# Fitting a nanobody to a helix and loop of holo-[acyl-carrier-protein] synthase

This site on holo-[acyl-carrier-protein] synthase from Bacillota posed a problem of mixed chemistry. A helix presented methionine and leucine among polar residues, while a nearby loop offered backbone groups and side chains of opposite charge. A binder had to cover the nonpolar surface without burying polar groups unpaired.

Target sequence: MIVGIGCDIIEIERIARAIKRESFIRRVFTAEEAAYCQRRGQQAAASFAARFAAKEAVLKALGTGLREGSLQEIAVDNDGLGKPLVQLSGHFAMLAKQLGVKNIQISLSHSRELATAYVIMEDDK

Starting nanobody: DVQLVESGGGLVQAGGSLRLSCAASGFPIRKYLMYWGRQAPGKGREWVSGILQGTNDKAYASSVKGRFTISRDNAKNTLYLQMNNLKPEDTALYYCARIDPKRPFEPLSYWGQGTQVTVSS

In silico complex, binder last:
């Protein structure tokens, strides 16, 4: 059954400005995430924004804010078909285990100006 | 009343070891996710290590993995952090905390005063 749900929406322009600073990229994104987004060329800012929205949506689905842990502990990856996947580590992996989370589903989308993410967390029942 | 009291901090040379204790009262630690955090002067709080209720699954921040070990003794209602191969950057006020499953947005509502660890080069 579903044990958590979250969504988030963010202005791509805000993320476009933030990623001009390498220190912001290093604090928020894994090296793998950053490399993926930067390979998107003209769509790099939208790709970063969608992943930032995904991290926020995961926090909402866990029912927590960013009080402890790091946003790098919520990483967005892709499978062999290009479908986005969420990988949790550290503090947020422990919270997910406490909730009985066995599966995390995510959908990312963007328009010209906005990026959004939707997250569903499920147990194995 | 819920109370957490940390102890075992002190001054230690780089490469040394310390064992921190967190004595809990007012609740059984075996029923909660427990964690250690730290705060260096002028810096934000950092999550260090956690231990899950039931299974005793453990997790560590990348900065301490391989050097620190979290454990607990349910009979003594005490949480431990064994810190080996200490480095100057481990200098911080260390505190323990519990996470209330019904109030995930308030994980810091129940933490102790902390115990100071100072690592000299």
């Amino acid at each position: 059954m579903i044990v958590g749900i979250g969504c988030d929406i963010i202005e791509i322009e805000r993320i476009a400005r933030a990623i001009k600073r390498e220190s912001f990229i290093r604090r928020v994104f894994t090296a793998e995430e950053a490399a993926y987004c930067q390979r998107r060329g003209q769509q790099a800012a939208a790709s970063f924004a969608a992943r930032f929205a995904a991290k926020e949506a995961v926090l909402k689905a866990l029912g927590t804010g960013l009080r402890e842990g790091s946003l790098q502990e919520i990483a967005v990856d892709n499978d062999g078909l290009g479908k986005p996947l969420v990988q949790l580590s550290g503090h947020f992996a422990m919270l997910a285990k406490q909730l009985g989370v066995k599966n995390i589903q995510i959908s990312l989308s963007h328009s010209r100006e906005l990026a959004t993410a939707y997250v569903i967390m499920e147990d194995d029942k | 009343d819920v109370q957490l009291v940390e102890s075992g901090g002190g001054l230690v040379q780089a490469g040394g070891s310390l064992r921190l204790s967190c004595a809990a009262s007012g609740f059984p630690i075996r029923k909660y996710l427990m964690y250690w955090g730290r705060q260096a002067p002028g810096k934000g709080r950092e999550w260090v290590s956690g231990i899950l209720q039931g299974t005793n699954d453990k997790a560590y921040a990348s900065s301490v993995k391989g050097r620190f070990t979290i454990s607990r003794d349910n009979a003594k209602n005490t949480l431990y952090l064994q810190m080996n191969n200490l480095k100057p950057e481990d200098t911080a006020l260390y505190y323990c905390a519990r996470i209330d499953p019904k109030r995930p947005f308030e994980p810091l509502s129940y933490w102790g005063q902390g115990t100071q660890v100072t690592v000299s080069s």

All structures and binding outcomes here were computational estimates, and none was measured. Residues are numbered sequentially along each chain, not by an antibody scheme.

In the starting model, binder Leu33, Leu52, Ala59, Ile99 and Pro101 covered the target helix from Met94 to Gln98, and binder Asp57 formed a salt bridge with target Lys97. Binder Tyr35, Trp47, Tyr95 and Leu108 surrounded target Glu68. Each candidate added several swaps to the running best, initially this design.

## CDR3 beside the target's Gly63 loop

The first candidate, Y35H, K58I and F105H, was predicted to bind far worse. Binder Tyr35 had rested against target Glu68 and binder Phe105 against target Gly63, while Lys58 had no regular partner. The smaller, more polar histidines may have covered those spots poorly, but no reliable pose emerged to show it.

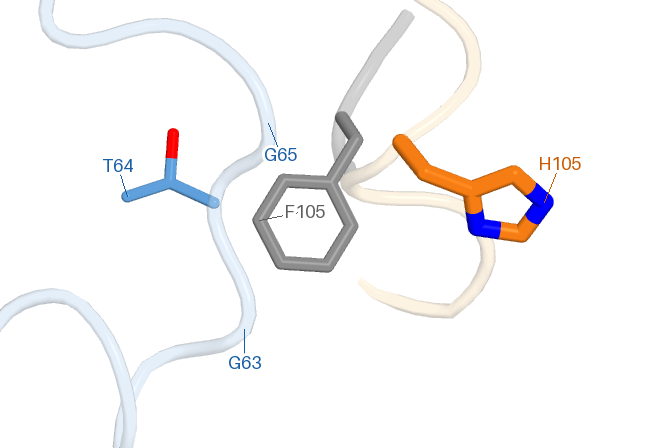
F105H beside target Gly63, Thr64 and Gly65, with the old side chain gray, the new one orange and target residues blue. In every panel, a dashed line is a polar contact in that particular model; the description keeps to bonds found in a majority of the models.

With G50Y, P104Q and F105T, predicted binding was far weaker. Binder Gly50 had grazed target Met94, and binder Pro104 the target's Leu62 to Thr64 stretch. The variant could not be placed confidently. Tyrosine may have crowded position 50, and threonine removed the ring that had covered target Gly63.

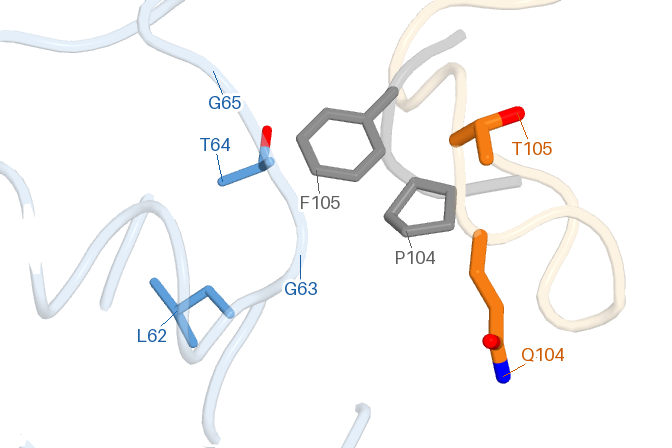
P104Q and F105T near target Leu62 to Gly65, with the variant laid onto the earlier pose.

The candidate carrying P28T, Q53K and F105Y was predicted to bind worse. Binder Pro28 had made no lasting contact, and Gln53 had only brushed target Gln98. Tyrosine preserved the ring at 105 but added a hydroxyl that may have lacked a partner, though the pose was uncertain. The starting design remained the running best.

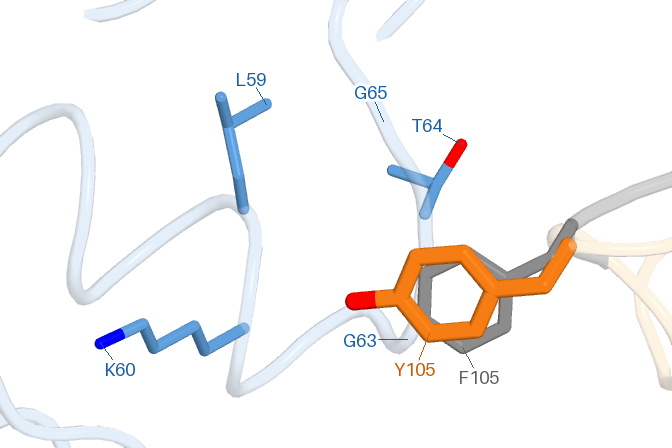
F105Y with target Leu59, Lys60 and Gly63 to Gly65.

## Between the loop and the helix

Combining Q53K, P101I, E106G and S109Y improved predicted binding. Where binder Ser109 had lacked a partner, Tyr109 hydrogen-bonded to target Thr64 and His91 and lay against Arg67, apparently long enough to join loop and helix. Binder Ile101 kept proline's contact with target Gln98 and added a nonpolar one with Leu99. Binder Lys53 pressed against target Gln98 and made a backbone hydrogen bond, Gly106 skimmed target Gly63, and Tyr35 gained a hydrogen bond to target Glu68. No swap could be credited alone, and all four were carried forward.

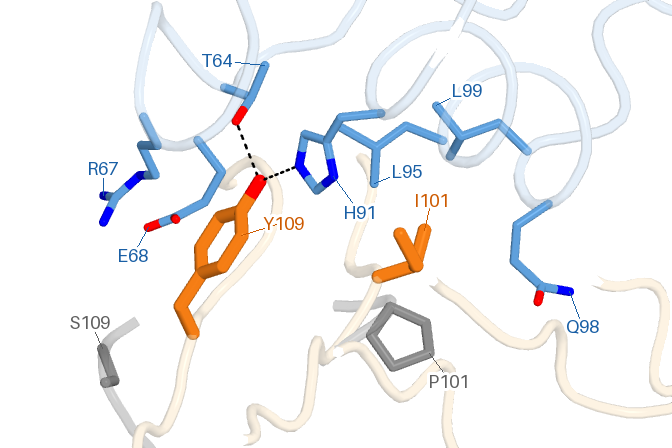
S109Y and P101I with target Thr64, Arg67, His91, Gln98 and Leu99, the old binder laid onto the new pose.

Predicted affinity was much lower with L52S, I99V and G106T, which were dropped. Binder Leu52 had spanned target Met94, Lys97 and Gln98, and binder Ile99 had met target Leu95. Shortening both probably stripped nonpolar cover from the helix, while Thr106 added bulk near target Gly63. No dependable pose was available to check this.

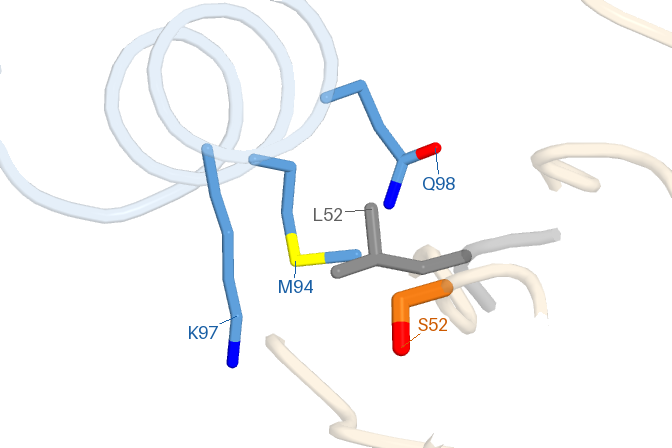
L52S beside target Met94, Lys97 and Gln98.

Together, Y35F, G50R and I101V were predicted to be very harmful. Phenylalanine lacked the hydroxyl with which binder Tyr35 had bonded to target Glu68, arginine put bulk and charge near target Met94, and valine shortened the side chain facing target Gln98 and Leu99. The binding geometry was unresolved, and the running best stood.

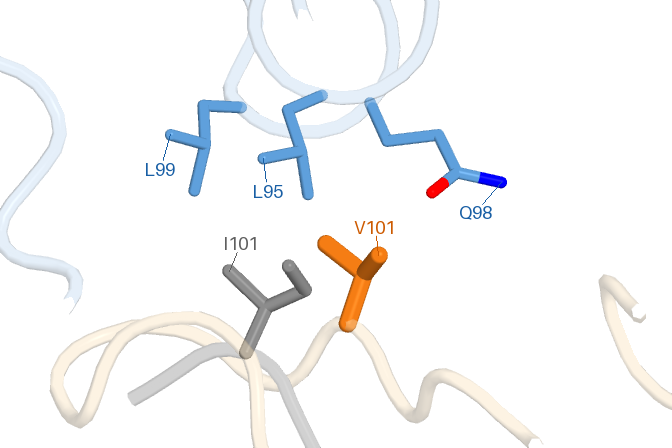
I101V beside target Leu95, Gln98 and Leu99.

## Along CDR3

The candidate with N56D, I99T and P107T was predicted to bind better. Binder Pro107 had leaned on target Gly63 and Thr64. Thr107 instead hydrogen-bonded to Gly63, including backbone to backbone, plausibly because threonine has the amide hydrogen and hydroxyl that proline lacks. Binder Thr99 only grazed target His91 and Leu95, and Asp56, like the asparagine before it, stayed free. Binder Tyr35 and Trp47 lost their hydrogen bonds to target Glu68 and His91, respectively, yet this became the running best.

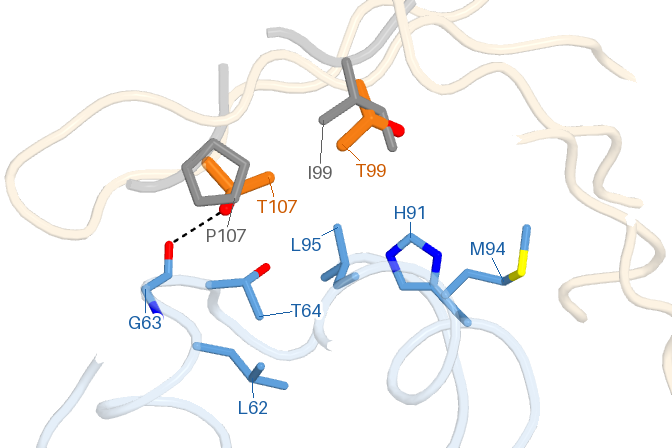
P107T and I99T with target Gly63, Thr64, His91 and Leu95.

Predicted binding was stronger after D100S, P104R and L108D, and these swaps were kept. None of the three positions held a steady target contact before or after, so the effect may have come through the shape of CDR3. Binder Arg103 gained a salt bridge to target Asp123 and a hydrogen bond to the target's Leu99 backbone, and binder Tyr35 recovered its bond to Glu68. In exchange, binder Thr107 lost a hydrogen bond to target Gly63, and Tyr109 lost its bond to target Thr64.

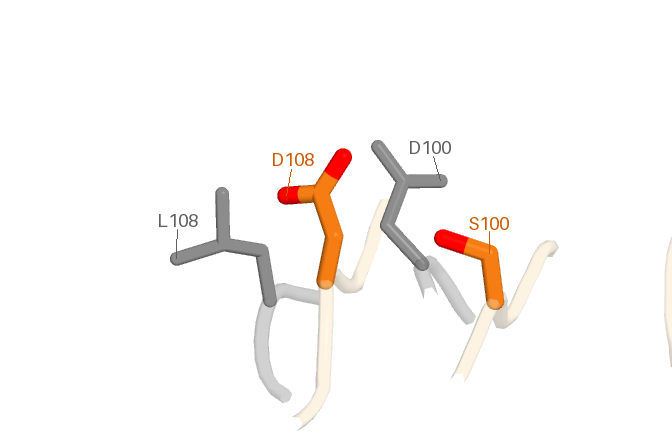
L108D and D100S, with no target residue close enough to be drawn.

## The helix face and its end

L33R, G50T and L52D sharply reduced predicted binding and were discarded. Both binder leucines had covered target Met94, with Gly50 close by. The model gave no trustworthy pose, but placing charges around a methionine probably cost more in lost hydration than any pairing with target Lys97 could repay.

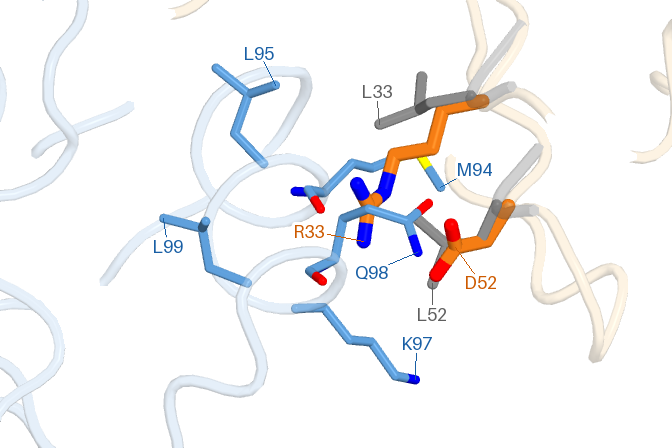
L33R and L52D near target Met94, Lys97 and Gln98, with the variant laid onto the earlier pose.

The candidate bearing Y35T, I101L, R103K and G106D was predicted to bind far worse. Binder Leu101 kept isoleucine's partners, Thr35 still bonded to target Glu68, and Asp106 still brushed target Gly63. However, binder Lys103 lost arginine's contacts with target Val3, Leu99 and Asp123, suggesting that charge alone could not replace the branched guanidinium group. The ring packing at 35 also vanished, as did the bonds from binder Arg45 and Tyr95 to target Glu68. The running best was retained.

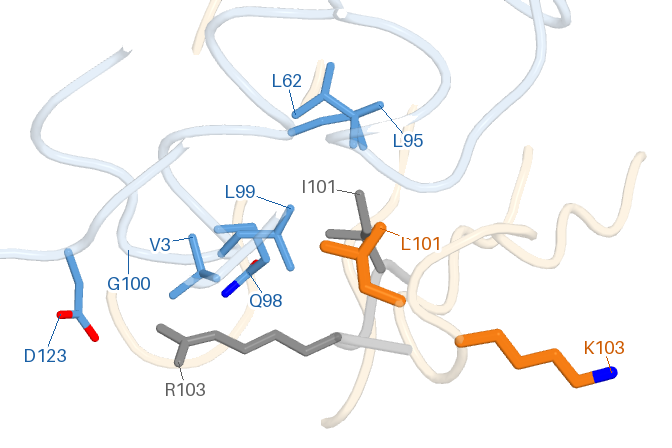
I101L and R103K with target Val3, Leu95, Gln98, Leu99 and Asp123.

## Around target Thr64 and Glu68

K31D, I101V and T107I left predicted binding essentially unchanged and were not adopted. Binder Ile107 lay against target Thr64 and Leu95 as threonine had, trading a hydrogen bond to Thr64 for a backbone bond to Gly63. Binder Val101 lost target Leu95, Tyr109 regained its bond to target Thr64, and position 31 stayed out of contact. Small gains and losses may have cancelled.

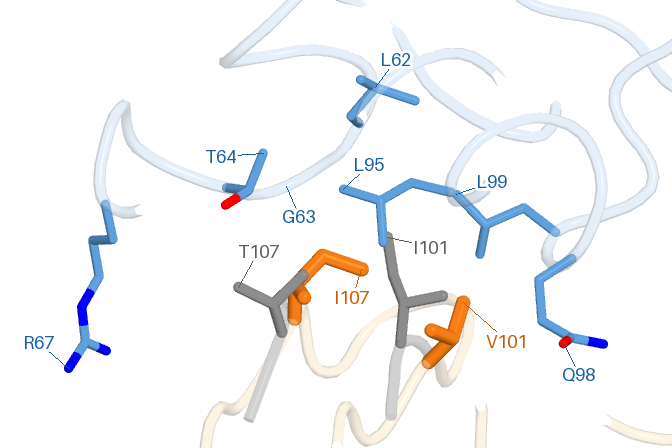
T107I and I101V with target Gly63, Thr64, Leu95, Gln98 and Leu99.

For K102M, T107Q and Y109Q, predicted affinity was far lower than for the running best. Binder Lys102 had only skimmed target Leu99, but Thr107 had engaged target Thr64 and Leu95, and Tyr109 had fitted among target Arg67, Glu68 and His91. Flexible glutamines probably replaced those shapes poorly, although the complex could not be modelled with confidence.

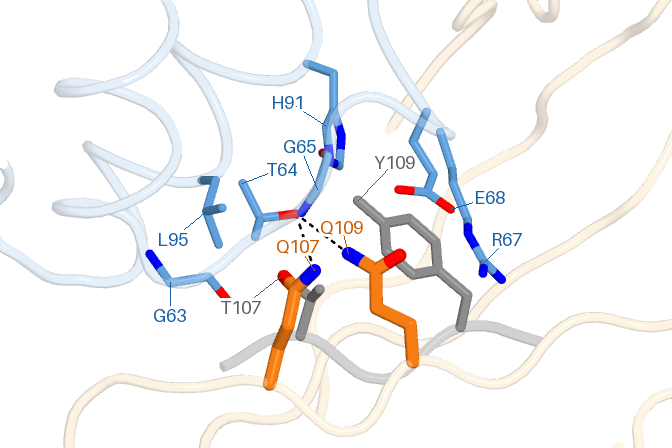
T107Q and Y109Q with target Thr64, Arg67, Glu68, His91 and Leu95.

As a set, Y35D, K53F and T107K were predicted to be very harmful and were left behind. Binder Phe53 preserved lysine's contacts with target Gln98, whereas Lys107 lost target Thr64 and Leu95. Binder Asp35 bonded to target His91 but no longer to Glu68, which also lost binder Arg45 and Tyr95. Repulsion between the carboxylates was possible, but those two bonds had also gone in the Thr35 candidate, pointing to the missing ring.

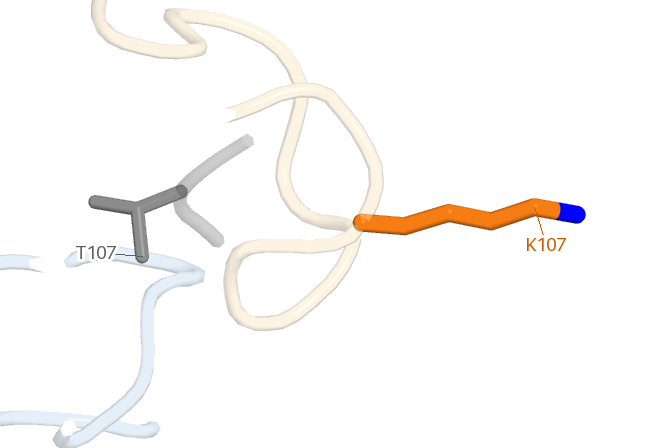
T107K, with the old binder laid onto the new pose and no target residue close enough to be drawn.

## Around target Met94 and His91

Predicted binding was much weaker with G50D, L52I and R103Q, so the running best stood. Aspartate brought charge near target Met94, isoleucine altered the branching that had fitted the helix, and glutamine could not form a salt bridge with target Asp123. Without a credible pose, these explanations remained tentative.

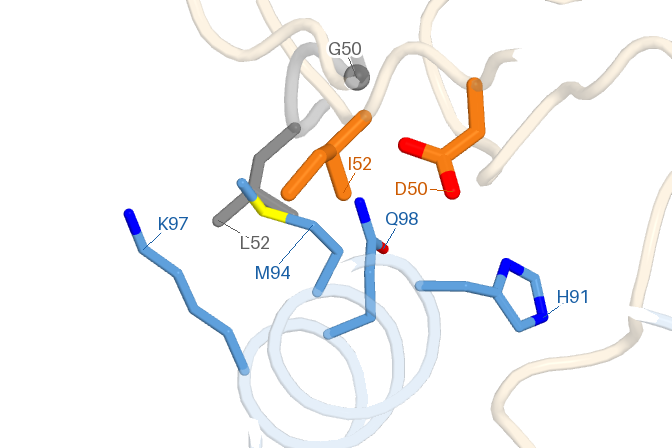
L52I and G50D with target His91, Met94, Lys97 and Gln98.

The candidate with P28T, S100T and Y109S was predicted to bind far worse. Binder positions 28 and 100 had no steady target contact in either design, while Ser109 lost tyrosine's hold on target Arg67, Glu68 and His91. A new hydrogen bond from binder Trp47 to target His91 apparently did not compensate. Losing tyrosine was the likeliest cause, though it was not isolated.

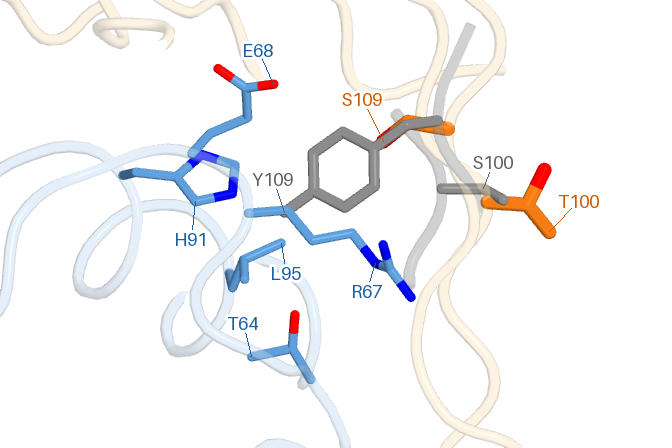
Y109S and S100T with target Thr64, Arg67, Glu68, His91 and Leu95.

## The whole interface

The best design overall carried Q53K, N56D, I99T, D100S, P101I, P104R, E106G, P107T, L108D and S109Y. It was predicted to bind far better than the start, with a confidently modelled interface.

Final sequence: DVQLVESGGGLVQAGGSLRLSCAASGFPIRKYLMYWGRQAPGKGREWVSGILKGTDDKAYASSVKGRFTISRDNAKNTLYLQMNNLKPEDTALYYCARTSIKRRFGTDYYWGQGTQVTVSS

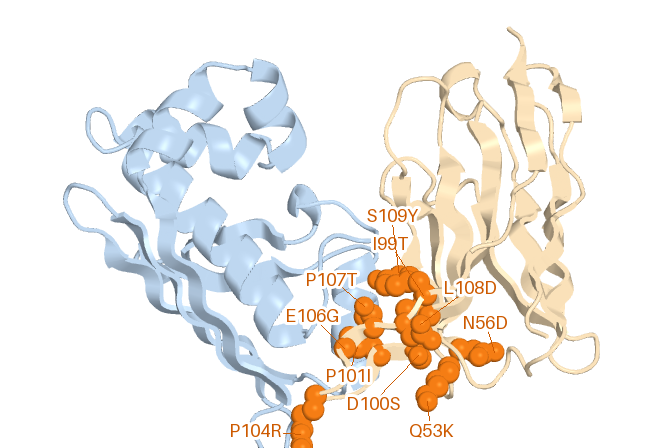
The final complex, with the target pale blue, the binder pale orange and side chains that differ from the start as orange spheres.

Because swaps always came in groups, preferences at single positions remained inferences. On the target helix, the predictions favored nonpolar cover: binder Leu33, Trp47 and Leu52 over Met94, and a branched aliphatic residue at binder position 101 against Gln98 and Leu99. At the edges, they favored binder Asp57 paired with target Lys97, Arg103 paired with target Asp123, and a backbone hydrogen bond between position 53 and target Gln98.

Toward the loop, they favored tyrosines at binder positions 35 and 109, offering both rings and hydroxyls around target Glu68 and His91, with binder Arg45 and Tyr95 also holding Glu68. Binder position 107 suited a compact, beta-branched threonine or isoleucine against target Thor64 and Leu95.

The predictions disfavored candidates that enlarged binder Gly50, placed charge beside target Met94, put a long polar side chain at 107, or replaced binder Tyr35, Leu52, Arg103, Phe105 or Tyr109, even with a similar residue where one was tried.